Reading an antibody interface on a DUF4363 family protein

The surface this antibody covers is largely helical, a patch where exposed hydrophobic side chains lie among charged and polar ones. It belongs to a DUF4363 family protein from Ammoniphilus sp. CFH 90114. Every structure and binding outcome here comes from computation, and none from experiment.

Target sequence: MLLVSCVNPFKVPMTEQQDIKSWILKAEKEISKDNWREAQKIGNELSDGWGSIRKRISLNASSDEMTQMDIAIEQFKVYVKEEDKTVALAEVERLKQLWQTLASL

Starting antibody Fv: VH: QVQLQESGPGLVKPSETLSLTCTVSGYSISSGHVWGWIRQPPGKGLEWIGSIGREGKTLYNPSLKTRVTISVDTSKNQFSLKLSSVTAADTAVYYCARLLWGKIVLNPDDENSRDIWGQGTMVTVSS VL: QSALTQPPSASGSPGQSVTISCTGTSSDVGDYQPVSWYQQHPGKAPKLMIYEDSIRPSGVPDRFSGSKSGNTASLTVSGLQAEDEADYYCSSLDDDDNLVFGGGTKLTVL

Modelled complex:
């Protein structure tokens, strides 16, 4: 059941604003290259995309899971604005884990 | 195969409480998803009554909110609707459903990427 | 009752295409709230035909398609067949995450 871990992303025509996994991965790449302006743009896309998905899953996700994702995205945006690579990359790893949990619902 | 079946009295007197149960087979209610009640007055459109999800979270149609209670009985694999102080305006076909709401739906071939509705049960409010 | 506006009726001849509109606001349909479409034959429960604006569940014919532009979602039924004659409802979430349905459209196949 390898497909469960991916939530089958190439079978759903998501809008770009809802493509959370791809943005998290792009954020990692851009931060690694010190592309802080692009990383800030990705932070805004993550906020917008999560806001839409949050509404859709509001009754199915636990309050704790949703709050953790809310906080992680806001912390990511702060670390990117401060251009602190070490903590920004750590937050990217946290975002990956939180998203995997939410997408498996 | 997942199936939902409504049950309850087909006739309720005005001012009393309408009480319906939805029995779910082929799927455990505690596994997730959002479970809803929708009604349709004869010859009219669909009206969402309310839904219940994980951790017992509920959301109710604001126009009905003061009269609606939805609950889950995991030991019986059922969820229920209580609508208090009914009038003739509450006469309708009542559907229970497993709604697609609350899933990050990424695969249209996945059986869990669909809603499932019961057949509906007619409830008449009459003296 | 309904925050989503649909025409009360639509019609087409066999083999033609018909589009049914569902108009909301910039705070629901126009604010990334997903739109679903349901088909209901007389005496039957609604059946999901489209979700997430444009996705067909497995088993729904590809002649049913959905789209969204601005505050309006559209269901297009191409290659009309007699069995497509039914009531069609759109649904979405409103600004407070309440589930709302359109008023319904009776599709007649001439």

Numbering runs sequentially along each chain, and residues marked heavy or light belong to the antibody. At the start, heavy Val34, Lys57, Leu59 and Trp101 gather around target Leu59. Heavy Arg54 forms a salt bridge with target Glu65, and light Glu52 forms one with target Arg56.

What happens when heavy V105G and L106P are made together in CDR-H3? Predicted binding is essentially unchanged, so the starting design remains the current lead. Heavy Val105 has no steady contact, and heavy Leu106 only grazes target Val7 and Val12. In a shifted pose, both replacements brush target Gln17, so little direct contact is lost or gained at either position.

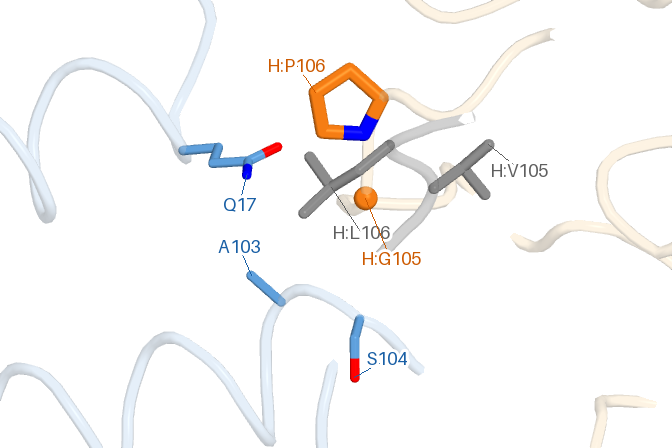
Heavy V105G and L106P near target Gln17, Ala103 and Ser104, with the old binder laid onto the new pose, old side chains in gray, new ones in orange and target residues in blue. Each close-up shows one of several predicted models, with close polar atoms joined by dashes; some don't hold up in repeat predictions, and the text doesn't count them.

Does light D97G, in CDR-L3, make a difference? It leaves predicted binding about the same and is not kept. The aspartate rests against target Lys55, which glycine hardly reaches, suggesting that this contact contributes little.

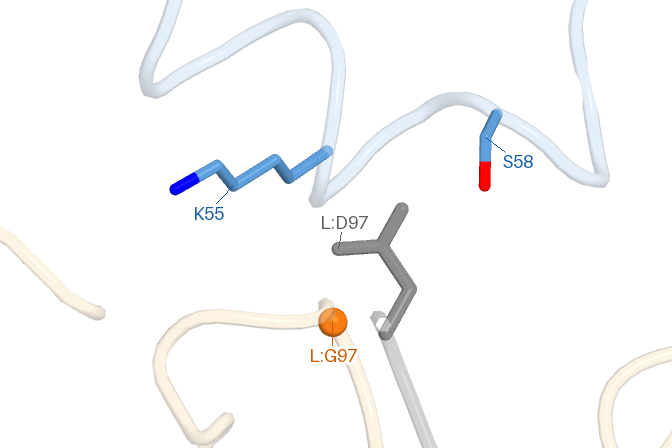
Light D97G beside target Lys55 and Ser58.

What about a large ring at the same position, light D97F? Again predicted binding is unchanged, and the current lead stays. Phenylalanine lies against target Arg56 as well as Lys55, but heavy Gly102 loses its backbone hydrogen bond to target Asn60. The gain and loss may cancel.

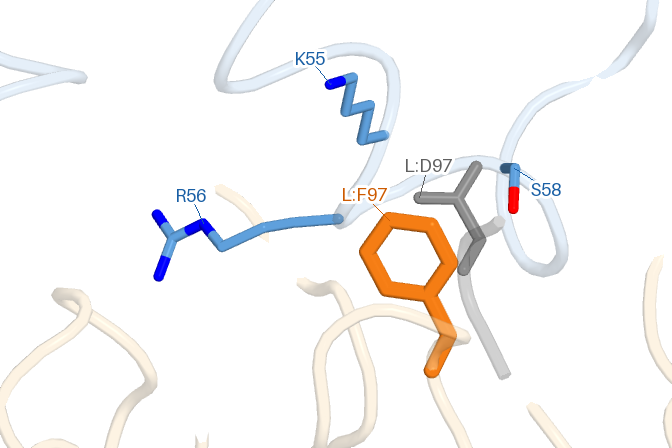
Light D97F with target Lys55, Arg56 and Ser58.

How does a mutant with heavy G32R in CDR-H1 and heavy R54L in CDR-H2 fare? It is a better predicted binder and becomes the current lead. Where glycine only skimmed target Asn60, heavy Arg32 hydrogen-bonds to it through the backbone and takes over the salt bridge to target Glu65. Heavy Leu54 keeps the old backbone bond with target Leu59 and extends the packing from target Asn60 to Ala61 and Ser62. The shifted pose thus preserves the charge pair while covering more of the target loop, a plausible benefit that cannot be assigned to either edit alone.

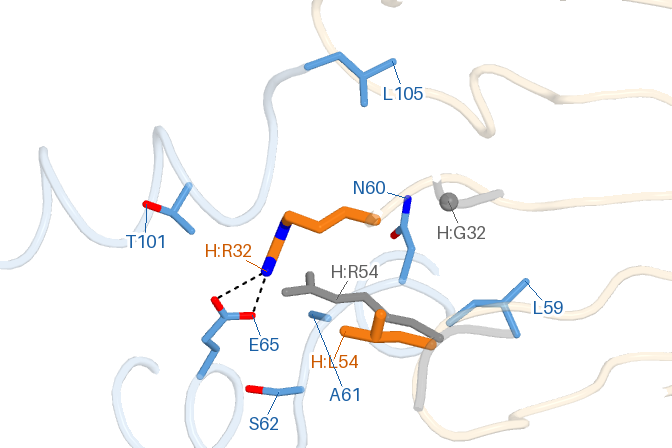
Heavy G32R and R54L among target Leu59, Asn60, Ala61, Ser62, Glu65 and Leu105.

What comes of pairing heavy V105G with light D97A? Predicted binding is improved, and both edits are carried forward. The glycine gives up only a faint touch on target Leu105. Light Ala97 loses the hydrogen bond that aspartate had been making to the backbone of target Arg56, but sits against both target Lys55 and Arg56, whose long carbon stems can accommodate a methyl group. As the pose shifts, heavy Trp101 bonds to the backbone of target Arg56, heavy Arg32 reaches target Leu105, and light Tyr32 meets target Gly49. Either edit, or both, could be responsible.

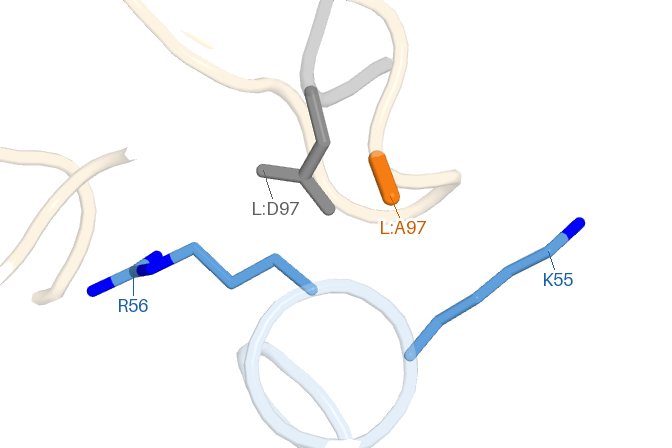
Light D97A next to target Lys55 and Arg56.

And if that alanine becomes tyrosine, in light A97Y? Predicted binding is reduced, so alanine stays. Tyrosine retains the packing on target Lys55 and Arg56 and adds a hydrogen bond to the backbone of target Ser52. The pose moves, however, and target Asn60 loses its bond with heavy Arg32 and its contact with heavy Val34. A local gain seems to be outweighed by losses elsewhere.

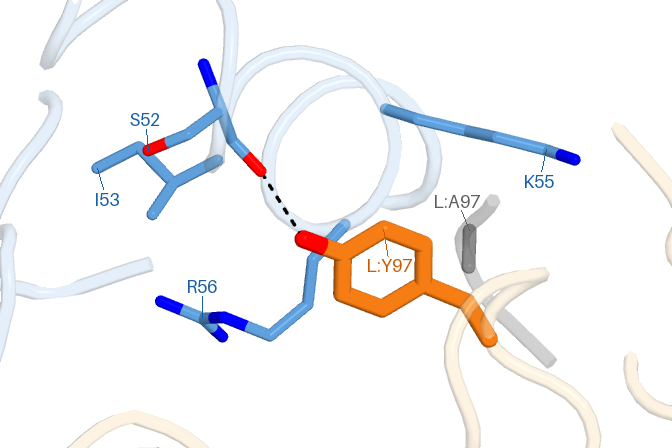
Light A97Y with target Ser52, Ile53, Lys55 and Arg56.

What do heavy V34L in CDR-H1 and heavy E55Q in CDR-H2 do together? They give a much poorer predicted binder and are dropped. Heavy Val34 touches target Leu59 and Asn60, whereas leucine keeps only the former, and in the altered pose heavy Trp101 comes away from target Leu59. The glutamine loses glutamate's marginal contacts with target Ser62 and Ser63. Crowding by the longer leucine is a reasonable guess, though this mutant does not separate the edits.

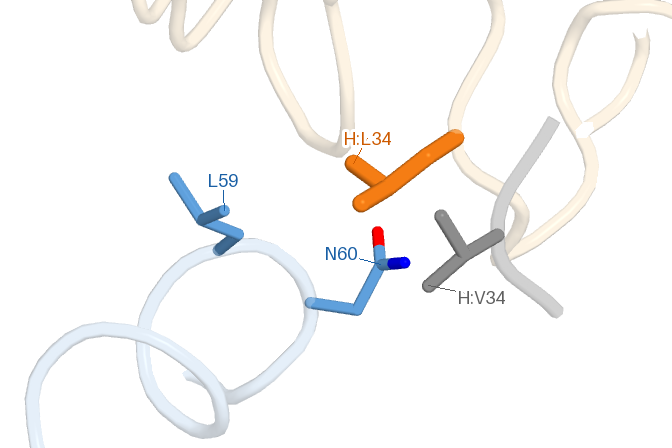
Heavy V34L beside target Leu59 and Asn60.

How does the interface respond to heavy S51N in CDR-H2? Predicted binding is reduced, and serine is retained. Both residues only graze target Leu59, so the local contacts explain little. The pose changes and light Tyr32 leaves target Asp19 and Gly49, which may cost more than a new salt bridge between light Asp96 and target Lys55 returns.

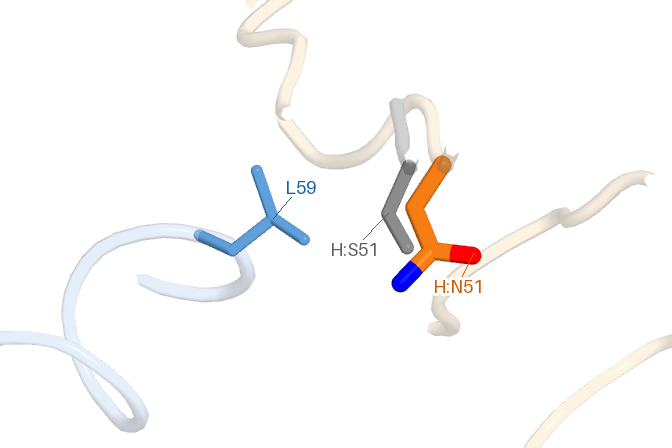
Heavy S51N near target Leu59.

What follows from combining heavy L54R with heavy W101F in CDR-H3? This mutant is a poorer predicted binder and is set aside. Arginine keeps the backbone bond with target Leu59 but lacks leucine's contact with target Ser62. Phenylalanine still meets target Leu59, yet loses both the packing on target Arg56 and the bond to its backbone, as might be expected of a smaller ring with no NH donor. Heavy Leu59 also parts from target Leu59 as the pose shifts. Each edit has a plausible share in the result.

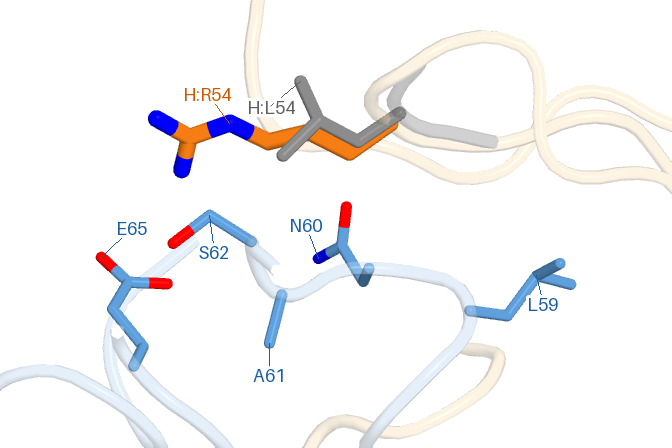
Heavy L54R with target Leu59, Asn60, Ala61, Ser62 and Glu65.

What is the effect of heavy R32H alone? It reduces predicted binding, so arginine stays. Histidine preserves the backbone bond to target Asn60 and the contact with target Leu105, but the salt bridge to target Glu65 disappears. Histidine is shorter and mostly uncharged at neutral pH. Although the pose also moves, this single edit suggests that the charge pair matters.

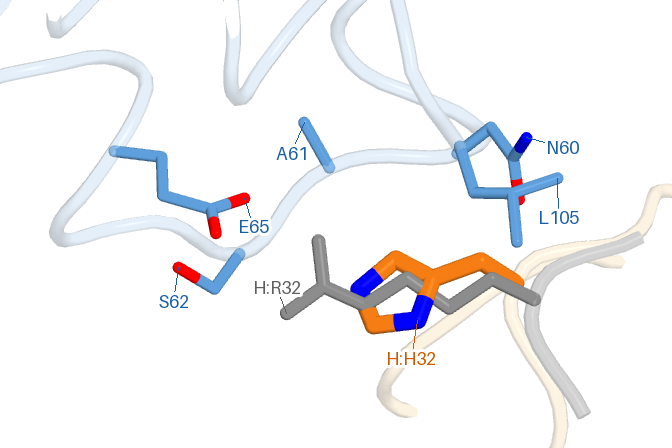
Heavy R32H near target Asn60, Glu65 and Leu105.

Where do heavy E55R and light Y32Q, in CDR-L1, take the design? Predicted binding is greatly reduced, and neither is kept. Heavy Arg55 finds no steady partner where glutamate had only faint ones. Light Tyr32 had lain against target Asp19, Gly49 and Ile53 and hydrogen-bonded to target Trp23 and, through its backbone, Arg56. Glutamine merely brushes target Glu16, Gly49 and Ser52, and in the new pose light Ala97 loses its packing too. Removing the broad aromatic ring looks like the larger disturbance, but the charge reversal may contribute.

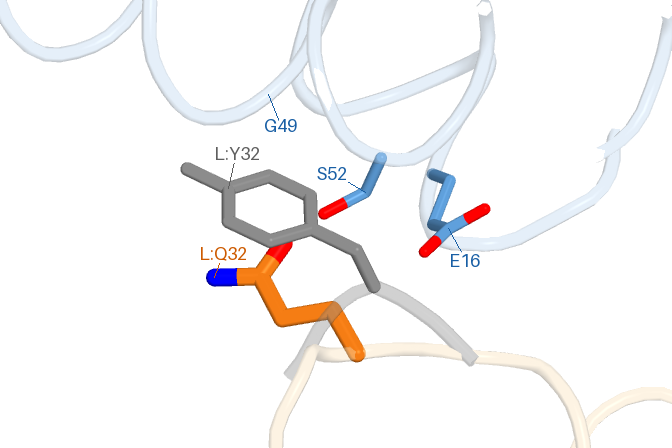
Light Y32Q with target Glu16, Gly49 and Ser52, the old binder laid onto the new pose.

What does an aromatic side chain do in heavy V34F? The mutant is a far poorer predicted binder, and valine remains. Phenylalanine still contacts target Leu59 and Asn60, but the antibody settles differently. Heavy Leu59 leaves target Leu59, heavy Trp101 loses its bond to the backbone of target Arg56, and light Tyr32 leaves target Asp19. The position appears to have room only for a compact side chain, which also fits the earlier leucine mutant.

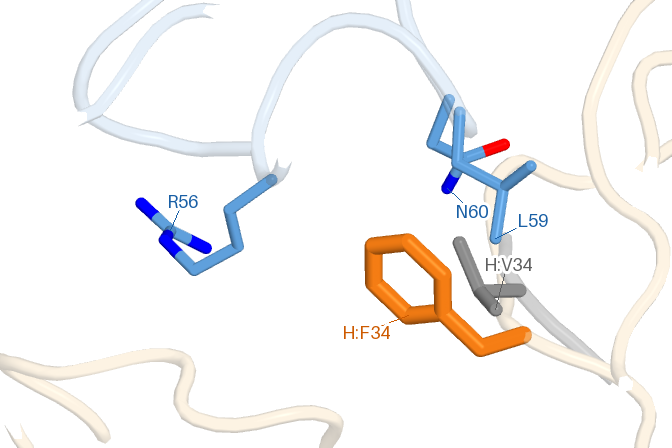
Heavy V34F among target Arg56, Leu59 and Asn60.

How does heavy E55H compare? Predicted binding is improved, and this mutant becomes the current lead. Glutamate only skimmed target Ser62 and Ser63, and histidine makes no steady contact at all. Elsewhere, light Lys68 in the framework gains a contact with target Gln17. Removing an unpaired negative charge may help, but the contacts do not clearly explain the result.

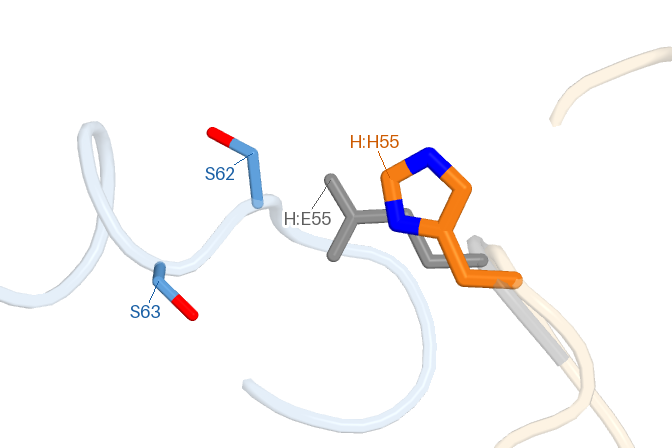
Heavy E55H near target Ser62 and Ser63.

Does trimming one carbon from CDR-H3, with heavy I104V, matter? Predicted binding is about unchanged, and the current lead keeps isoleucine. Both residues make a backbone-to-backbone hydrogen bond with target Ala103, which needs no particular side chain. Valine also nestles against that alanine, while light Lys68 loses touch with target Gln17.

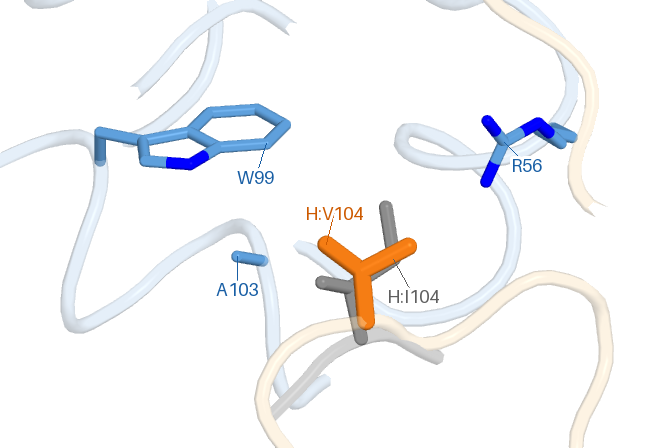
Heavy I104V with target Arg56, Trp99 and Ala103.

What results from heavy L106Y in CDR-H3 together with light P34A in CDR-L1? Predicted binding is reduced, and the pair is discarded. The leucine and proline lightly touched target Ser104 and Arg56 respectively, and neither replacement holds a contact. Their neighbors lose more: heavy Ile104 its bond with target Ala103, light Tyr32 its bond with target Arg56, and light Gln33 its bond with target Ser52. One or both original residues may help shape their loops, as proline often does by restricting the backbone.

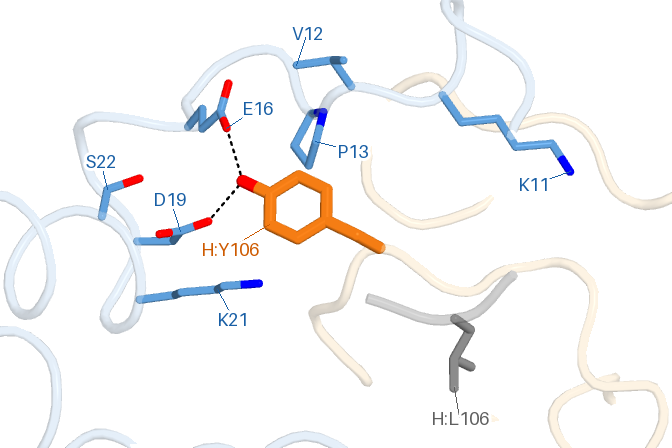
Heavy L106Y with target Lys11, Val12, Pro13, Glu16 and Asp19, the old binder laid onto the new pose.

The best design overall carries heavy G32R, R54L, E55H and V105G with light D97A, and it is a much better predicted binder than the starting antibody.

Final sequence: VH: QVQLQESGPGLVKPSETLSLTCTVSGYSISSRHVWGWIRQPPGKGLEWIGSIGLHGKTLYNPSLKTRVTISVDTSKNQFSLKLSSVTAADTAVYYCARLLWGKIGLNPDDENSRDIWGQGTMVTVSS VL: QSALTQPPSASGSPGQSVTISCTGTSSDVGDYQPVSWYQQHPGKAPKLMIYEDSIRPSGVPDRFSGSKSGNTASLTVSGLQAEDEADYYCSSLDDDANLVFGGGTKLTVL

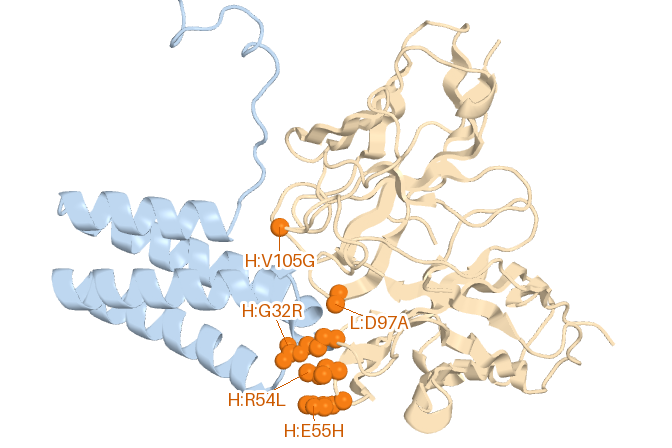
The whole final complex, with the target in pale blue, the binder in pale orange and the side chains that differ from the start as orange spheres.

The predictions favor a snug hydrophobic collar around target Leu59, built from a compact heavy Val34 together with heavy Leu59, the stem of heavy Lys57 and heavy Trp101, which also bonds to the backbone of target Arg56. Beside it, they favor a long, positive side chain at heavy position 32 to reach target Glu65, accompanied by leucine at heavy position 54 along target Asn60 to Ser62. Histidine is preferred to glutamate at heavy position 55, while isoleucine or valine at heavy position 104 supports the backbone bond to target Ala103.

On the light chain, the favored arrangement has Tyr32 spreading its ring over target Asp19 and Gly49 and bonding to target Trp23, with a small light Ala97 against target Lys55 and Arg56. The predictions argue against extra bulk at heavy position 34, asparagine at heavy position 51, tyrosine in place of light Ala97 and loss of the salt bridge to target Glu65. Less certainly, because the edits come in pairs, they also discourage replacing light Tyr32 or heavy Trp101, or disturbing the residues that may hold those loops in shape.